# Mutating a nanobody against an aldehyde-activating protein

The starting design is a nanobody modelled against a set of strands and neighbouring loops on an aldehyde-activating protein from Gammaproteobacteria.

Target sequence: MNYSSTCSCGKVAIKISLPKNIEEYEPRACDCDFCMARSLSYLSDSNGQLKVYHSSELEPFKQGSEQASFWQCSSCHDLVVVTCEIDNHTKGAINARMFEKQYNLKPAVSVSPKTLAPEEKLNRWNTVWLKVEFCD

Starting nanobody: EVQLLESGGGLVQPGGSLRLSCAASGRTFGLALMAWFRQAPGKERELVSEIFLGGRAFYADSVKGRFTISRDNSKNTLYLQMNSLKPEDTAVYYCNALAARGGYRDLYWGQGTLVTVSS

Modelled complex:
Amino acid sequence: MNYSSTCSCGKVAIKISLPKNIEEYEPRACDCDFCMARSLSYLSDSNGQLKVYHSSELEPFKQGSEQASFWQCSSCHDLVVVTCEIDNHTKGAINARMFEKQYNLKPAVSVSPKTLAPEEKLNRWNTVWLKVEFCD
Amino acid sequence: EVQLLESGGGLVQPGGSLRLSCAASGRTFGLALMAWFRQAPGKERELVSEIFLGGRAFYADSVKGRFTISRDNSKNTLYLQMNSLKPEDTAVYYCNALAARGGYRDLYWGQGTLVTVSS
């Protein structure tokens, strides 16, 4: 099942392929200070794929343990995707807010990835995150 | 506060062509994503084609090579050129737009236009 959205200014476009209906997923809300302050939650599926178009309009930054990159639009500052590199592949999760007006998403569930060791965090992300491709 | 109005539907023979139009009116600034969906009787609404503000377009596999989406931002109008029409293309076609601007997101639907492909 394929879904599309953009950042608030329209410069960055995304397409996500999910094996289930997007409304069946429970978005995951990280309980770290950064994510809570911004009310961030994420969608992913290890059998899914995310394509990010005009990715040159995104700027990365690090937070917390700095294992993942957070990608925001350089113009409107919407957070689009978080990624990490695992075994020469880009894996990531999409900001669920990208779809909040298009679909009736389930309420987010709280998760505490900061309680995991760095290697355990990478293993978890590899099992739950999307394959990500940046397209220009 | 955006209204979408489809036109150009009708009855056509297999192999024929139609051009659908969708006129957007109201507060049309920030229509970042526009799309055509279709719904055949007894089926779920499905994406046919979509076009982003920058002009990048995508197509469902069932219509790729036969349909062409375009938009005229000066007229706030979305088009779908449908060639080599098949009975399976028979559906109500809906215009869809995502307004995304300054933290504001809203989704709009047209009322639909019927396309019938039959001998």

Its first two binding loops, CDR1 and CDR2, lie across the strands, meeting target S4, T6, A13, K15 and Y53. CDR3 reaches target S8 and the stretch from M98 to Q102. Numbering runs sequentially along each chain, with no antibody scheme, and mutations are always in the binder.

All structures and binding effects here are computed predictions, not experimental findings. Each trial is compared with the working design, the best so far.

## Trial 1: R56F/G103L

Binder R56 rests against target Y53, and the backbone of binder G103 hydrogen-bonds to target S8. Is R56F/G103L a predicted improvement or a regression?

Result: A regression, so the starting design stays.

The variant has no reliable pose. Leucine may restrict a backbone that glycine leaves flexible, but the two mutations cannot be separated.

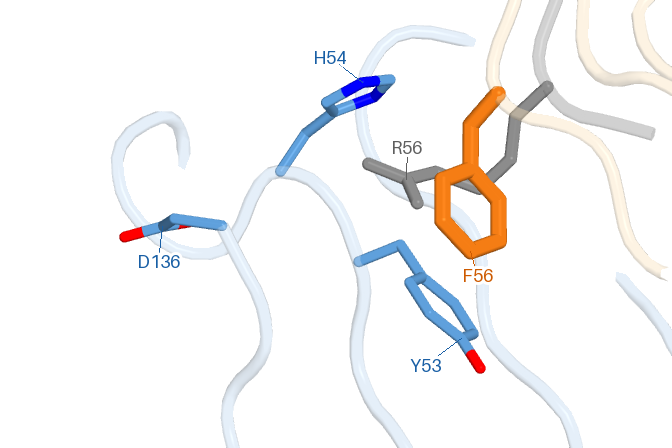
R56F, with the old side chain in gray, the new in orange, and target Y53, H54 and D136 in blue. Throughout, dashed lines are the polar contacts of just the one model drawn; a bond that most other predictions lack is treated as absent in the text.

## Trial 2: R105H

Binder R105 hydrogen-bonds to target S5 and the T6 backbone, forms a salt bridge with target D78, and leans on target M98 and K101. Gain, loss or no change from R105H?

Result: A predicted loss.

The nanobody's placement becomes uncertain. Histidine is shorter than arginine and usually neutral, so it probably cannot span the same partners.

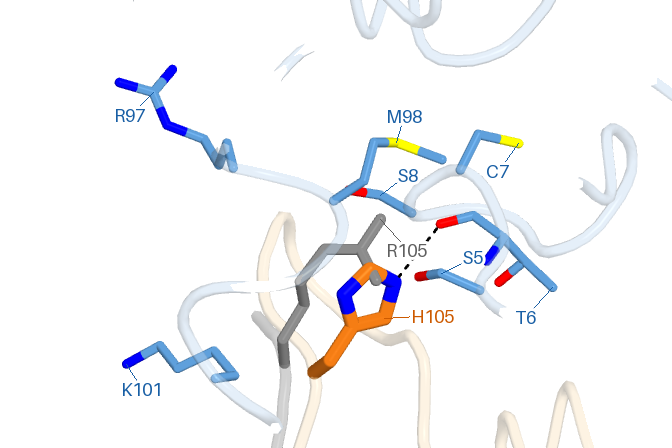
R105H among target S5, T6, M98 and K101.

## Trial 3: G102R/D106N

In CDR3, G102 only grazes target S8, and D106 only grazes target K101. Is G102R/D106N expected to keep, gain or lose binding?

Result: Likely to gain binding. Both mutations enter the working design.

Both contacts remain marginal, and binder G103 loses its hydrogen bond to target S8. The contacts do not explain this gain.

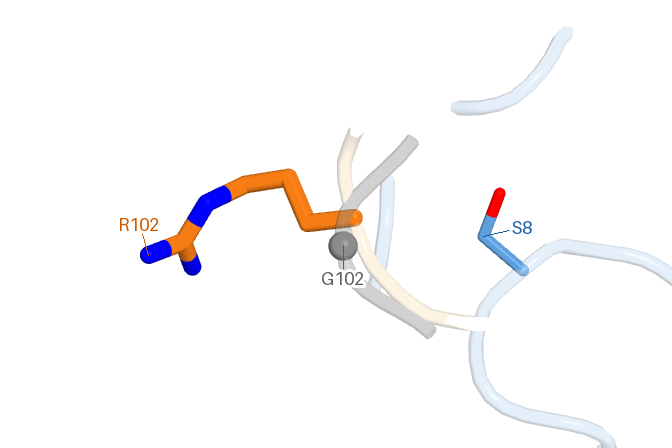
G102R beside target S8.

## Trial 4: A100P/R101S

Binder A100 sits against target S8, while binder R101 shares a backbone-to-backbone hydrogen bond with that serine. Does A100P/R101S favour binding or disfavour it?

Result: It is predicted to disfavour it strongly.

No dependable pose emerges. Proline restricts the backbone and could bend this part of CDR3 away, though losing the arginine may also matter.

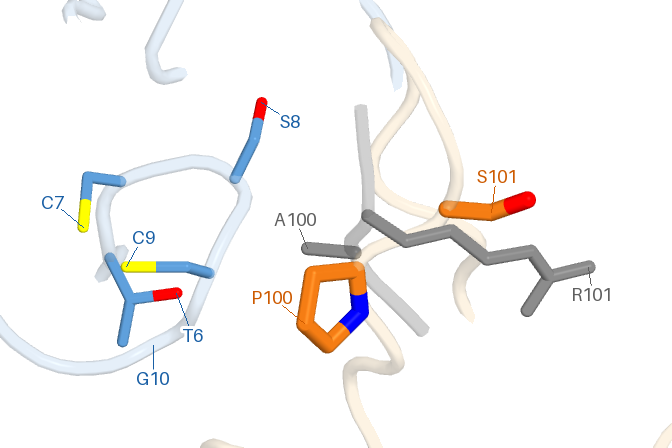
A100P/R101S alongside target residues T6 to G10.

## Trial 5: F58Y/R101V

F58 in CDR2 lies against target K15 and Y53, and binder R101 bonds to the target's S8 backbone. Tighter or looser binding after F58Y/R101V?

Result: Much looser, by prediction.

The new contacts are unresolved. Tyrosine adds a hydroxyl that needs room and a partner, while branched valine could shift the CDR3 backbone. Either might be responsible.

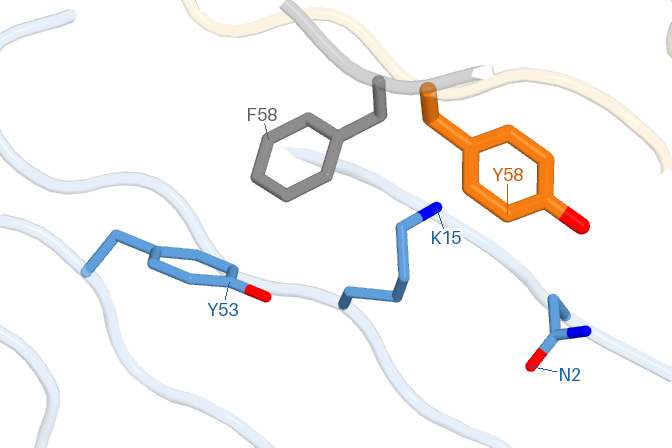
F58Y near target N2, K15 and Y53.

## Trial 6: F52L/F58Y

Binder F52 covers target T6 and A13, and binder F58 meets target K15 and Y53. What should F52L/F58Y do to target engagement?

Result: Much weaker engagement is predicted.

The variant finds no convincing position. Leucine may cover the strands less well than a flat ring. F58Y now appears in two large losses, but neither isolates it.

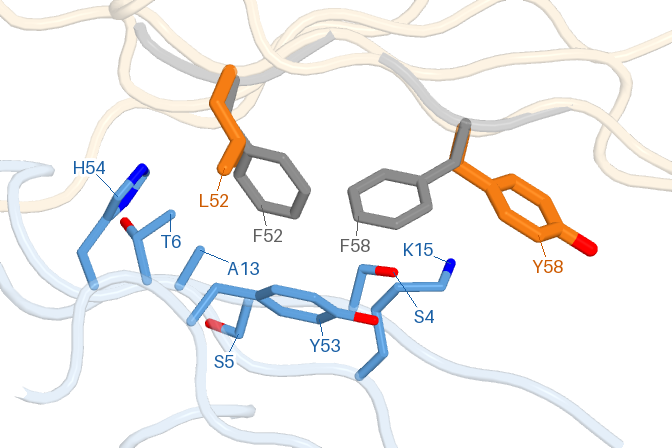
F52L/F58Y overlaid on the working design's pose, with target T6, A13, K15 and Y53.

## Trial 7: A32N

A32 in CDR1 touches target T6. For modelled binding, is A32N an improvement or a regression?

Result: An improvement, and A32N is carried forward.

Binder N32 hydrogen-bonds to target T6 and the backbone of C7 and S8, and nestles against target T6 and G10. An amide can both donate and accept hydrogen bonds, which suits exposed loop backbone. That apparently outweighs the lost contact between binder A100 and target S8.

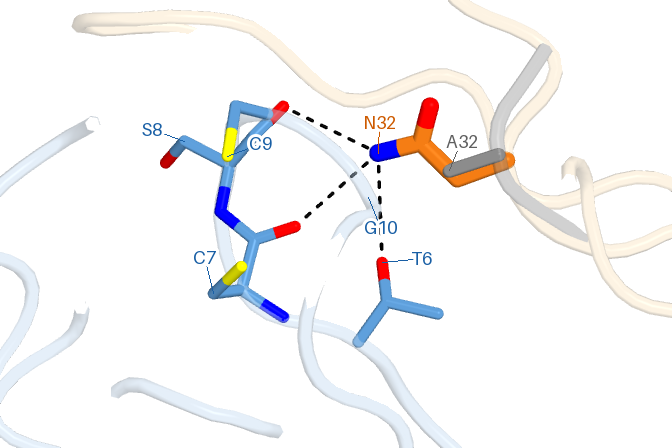
A32N beside target T6, C7, S8 and G10.

## Trial 8: Y104Q

Y104 in CDR3 has no consistent contact with the target. Does Y104Q bring a gain, a loss or no change?

Result: A large predicted loss.

There is no trustworthy pose, and direct contacts offer no explanation. Perhaps the aromatic ring supports the shape of CDR3.

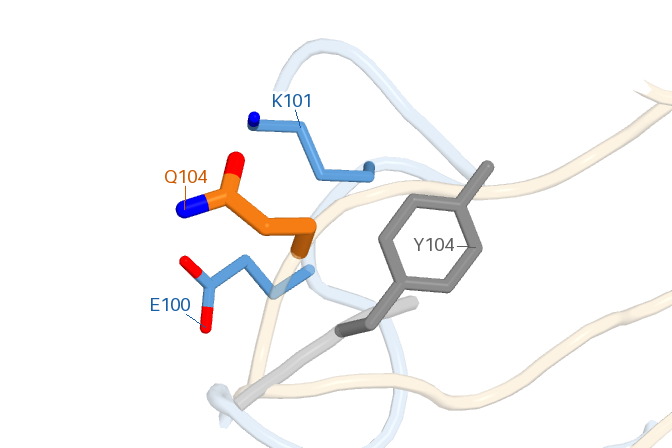
Y104Q overlaid on the working design's pose, near target E100 and K101.

## Trial 9: N32S

Binder N32 engages target T6, G10 and the backbone of C7 and S8. Should we expect N32S to keep, gain or lose binding?

Result: Likely to lose binding, so asparagine stays.

Serine still touches and hydrogen-bonds to target T6 but drops the other contacts, although binder R101 picks up a backbone bond to target S8. Like alanine, serine seems too short to reach along the loop.

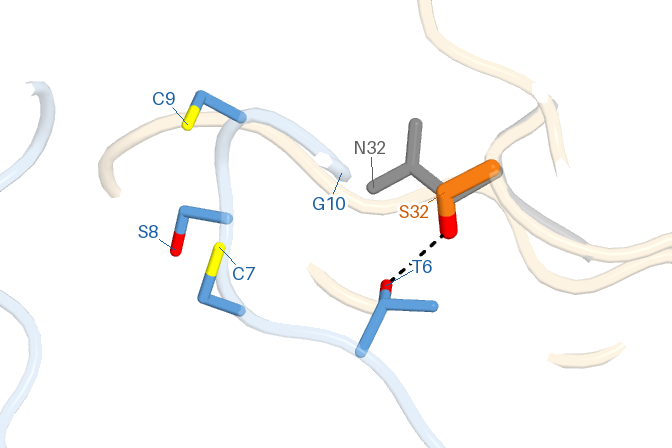
N32S with target residues T6 to G10.

## Trial 10: G103T/R105K

Binder G103 now has no stable target contact. Binder R105 hydrogen-bonds to target S5 and the backbone of T6 and M98, and rests on that methionine. Does G103T/R105K favour or disfavour binding?

Result: It strongly disfavours predicted binding.

The pose is uncertain. Lysine keeps the charge but lacks arginine's broad fan of hydrogen-bond donors, and threonine may strain a turn that suits glycine. Their effects remain entangled.

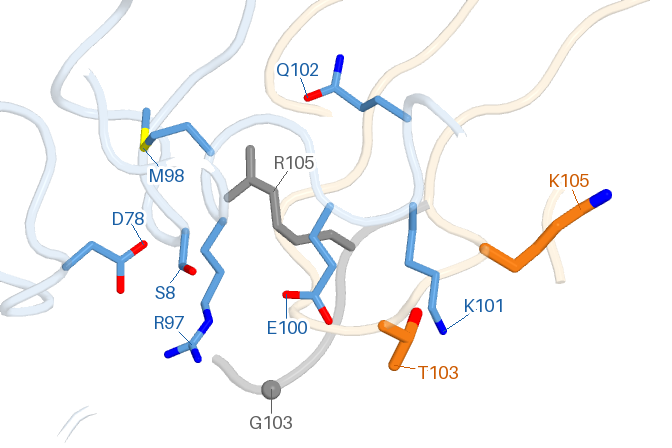
G103T/R105K overlaid on the working design's pose, with target S8, D78, M98 and K101.

## Trial 11: L107Y

L107 in CDR3 lies against target Q102. Is binding tighter or looser after L107Y?

Result: Tighter, as modelled. L107Y joins the working design.

Tyrosine meets the same target residue, with no new hydrogen bond. Its flat ring may give the glutamine a broader resting surface.

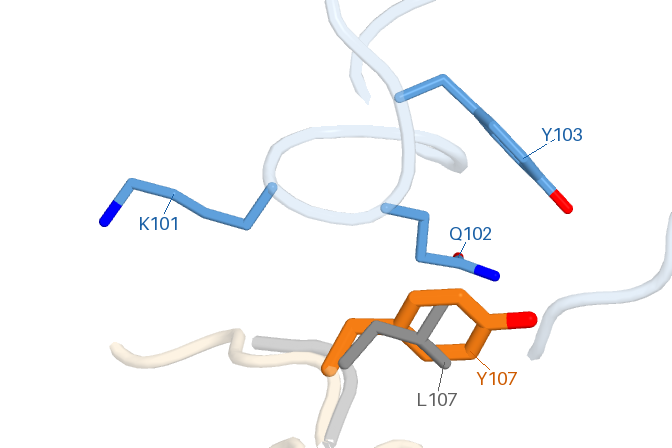
L107Y next to target K101, Q102 and Y103.

## Trial 12: F52Y

The ring of binder F52 sits over target T6 and A13. What is the likely consequence of F52Y for engagement?

Result: Probably much weaker engagement.

One added hydroxyl leaves the nanobody without a reliable placement. Together with the trial containing F52L, this suggests a close, nonpolar fit with little room for an extra polar group.

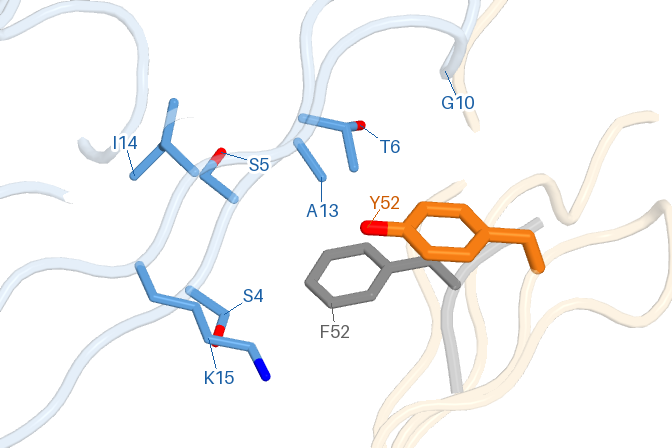
F52Y amid target S4, T6, A13 and K15.

## Trial 13: E50F

E50 in CDR2 hydrogen-bonds to target S4 and forms a salt bridge with target K15. Is E50F an improvement or a regression?

Result: A large predicted regression.

No clear pose remains. Phenylalanine can replace neither polar interaction, and its bulk may also crowd the site.

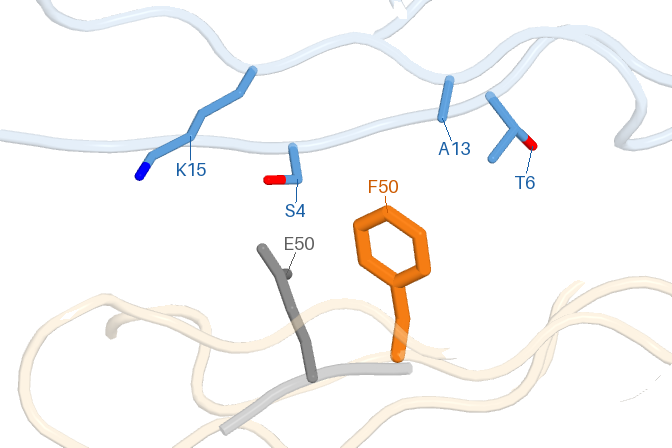
E50F near target S4, T6, A13 and K15.

## Trial 14: R56L/R102F

Binder R56 touches target Y53 and now hydrogen-bonds to the target's D136 backbone. Binder R102 bonds to the backbone of target C76. Gain, loss or no change from R56L/R102F?

Result: A predicted gain, and both mutations are kept.

Binder L56 still rests on target Y53, binder F102 makes no lasting contact, and both hydrogen bonds disappear. Leucine may be easier to bury against a ring than charged arginine, but the contacts alone do not explain the gain, and neither mutation is isolated.

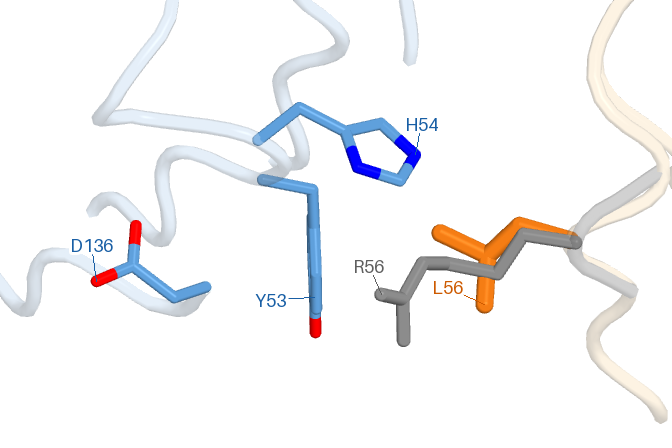
R56L beside target Y53, H54 and D136.

## Trial 15: L53G/F58L

In CDR2, L53 just brushes target C9, while F58 spans target K15 and Y53. Is L53G/F58L expected to keep, gain or lose binding?

Result: Likely to lose a great deal, so the working design stands.

Binder G53 has no persistent contact, and binder L58 keeps target Y53 but loses K15. Leucine may be too small to cover both, and glycine could also loosen CDR2.

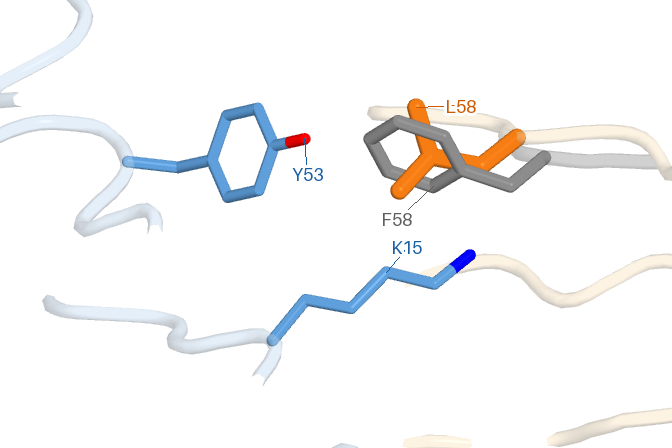
F58L with target K15 and Y53.

## The final design: A32N/R56L/G102F/D106N/L107Y

The best design combines trials 3, 7, 11 and 14, with binder position 102 passing through arginine to phenylalanine. It is predicted to bind far better than the start, and its interface is modelled with confidence.

Final sequence: EVQLLESGGGLVQPGGSLRLSCAASGRTFGLNLMAWFRQAPGKERELVSEIFLGGLAFYADSVKGRFTISRDNSKNTLYLQMNSLKPEDTAVYYCNALAARFGYRNYYWGQGTLVTVSS

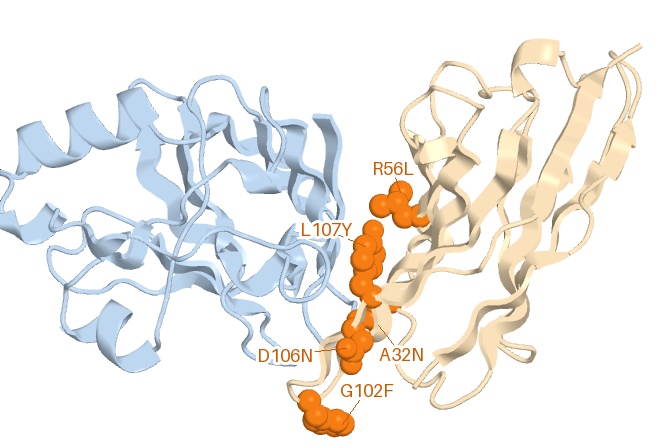
The final complex, with the target in pale blue, the binder in pale orange and side chains that differ from the start as orange spheres.

## What this target wants from a binder

Across the target's strands, the predictions favour an acidic anchor with nonpolar neighbours. Binder E50 pairs with target S4 and K15, while binder L33 also touches that serine. Phenylalanine at binder 52 covers target T6 and A13, another at 58 spans target K15 and Y53, and binder L56 meets the same tyrosine.

Near exposed target backbone, they favour side chains that make several hydrogen bonds: asparagine at binder 32 for target T6 to S8, and arginine at binder 105 for target S5, T6 and M98. Binder L98 and aromatic Y107 rest against target Q102, and small binder A100 sits against target S8.

The predictions argue against shorter side chains at binder 32 or 105, a hydroxyl on F52, and a ring in place of E50. They also favour keeping Y104, despite its lack of steady contact. Changes at binder 53, 58, 100, 101 and 103 lose out too, but are tried only in pairs, so those warnings are less certain.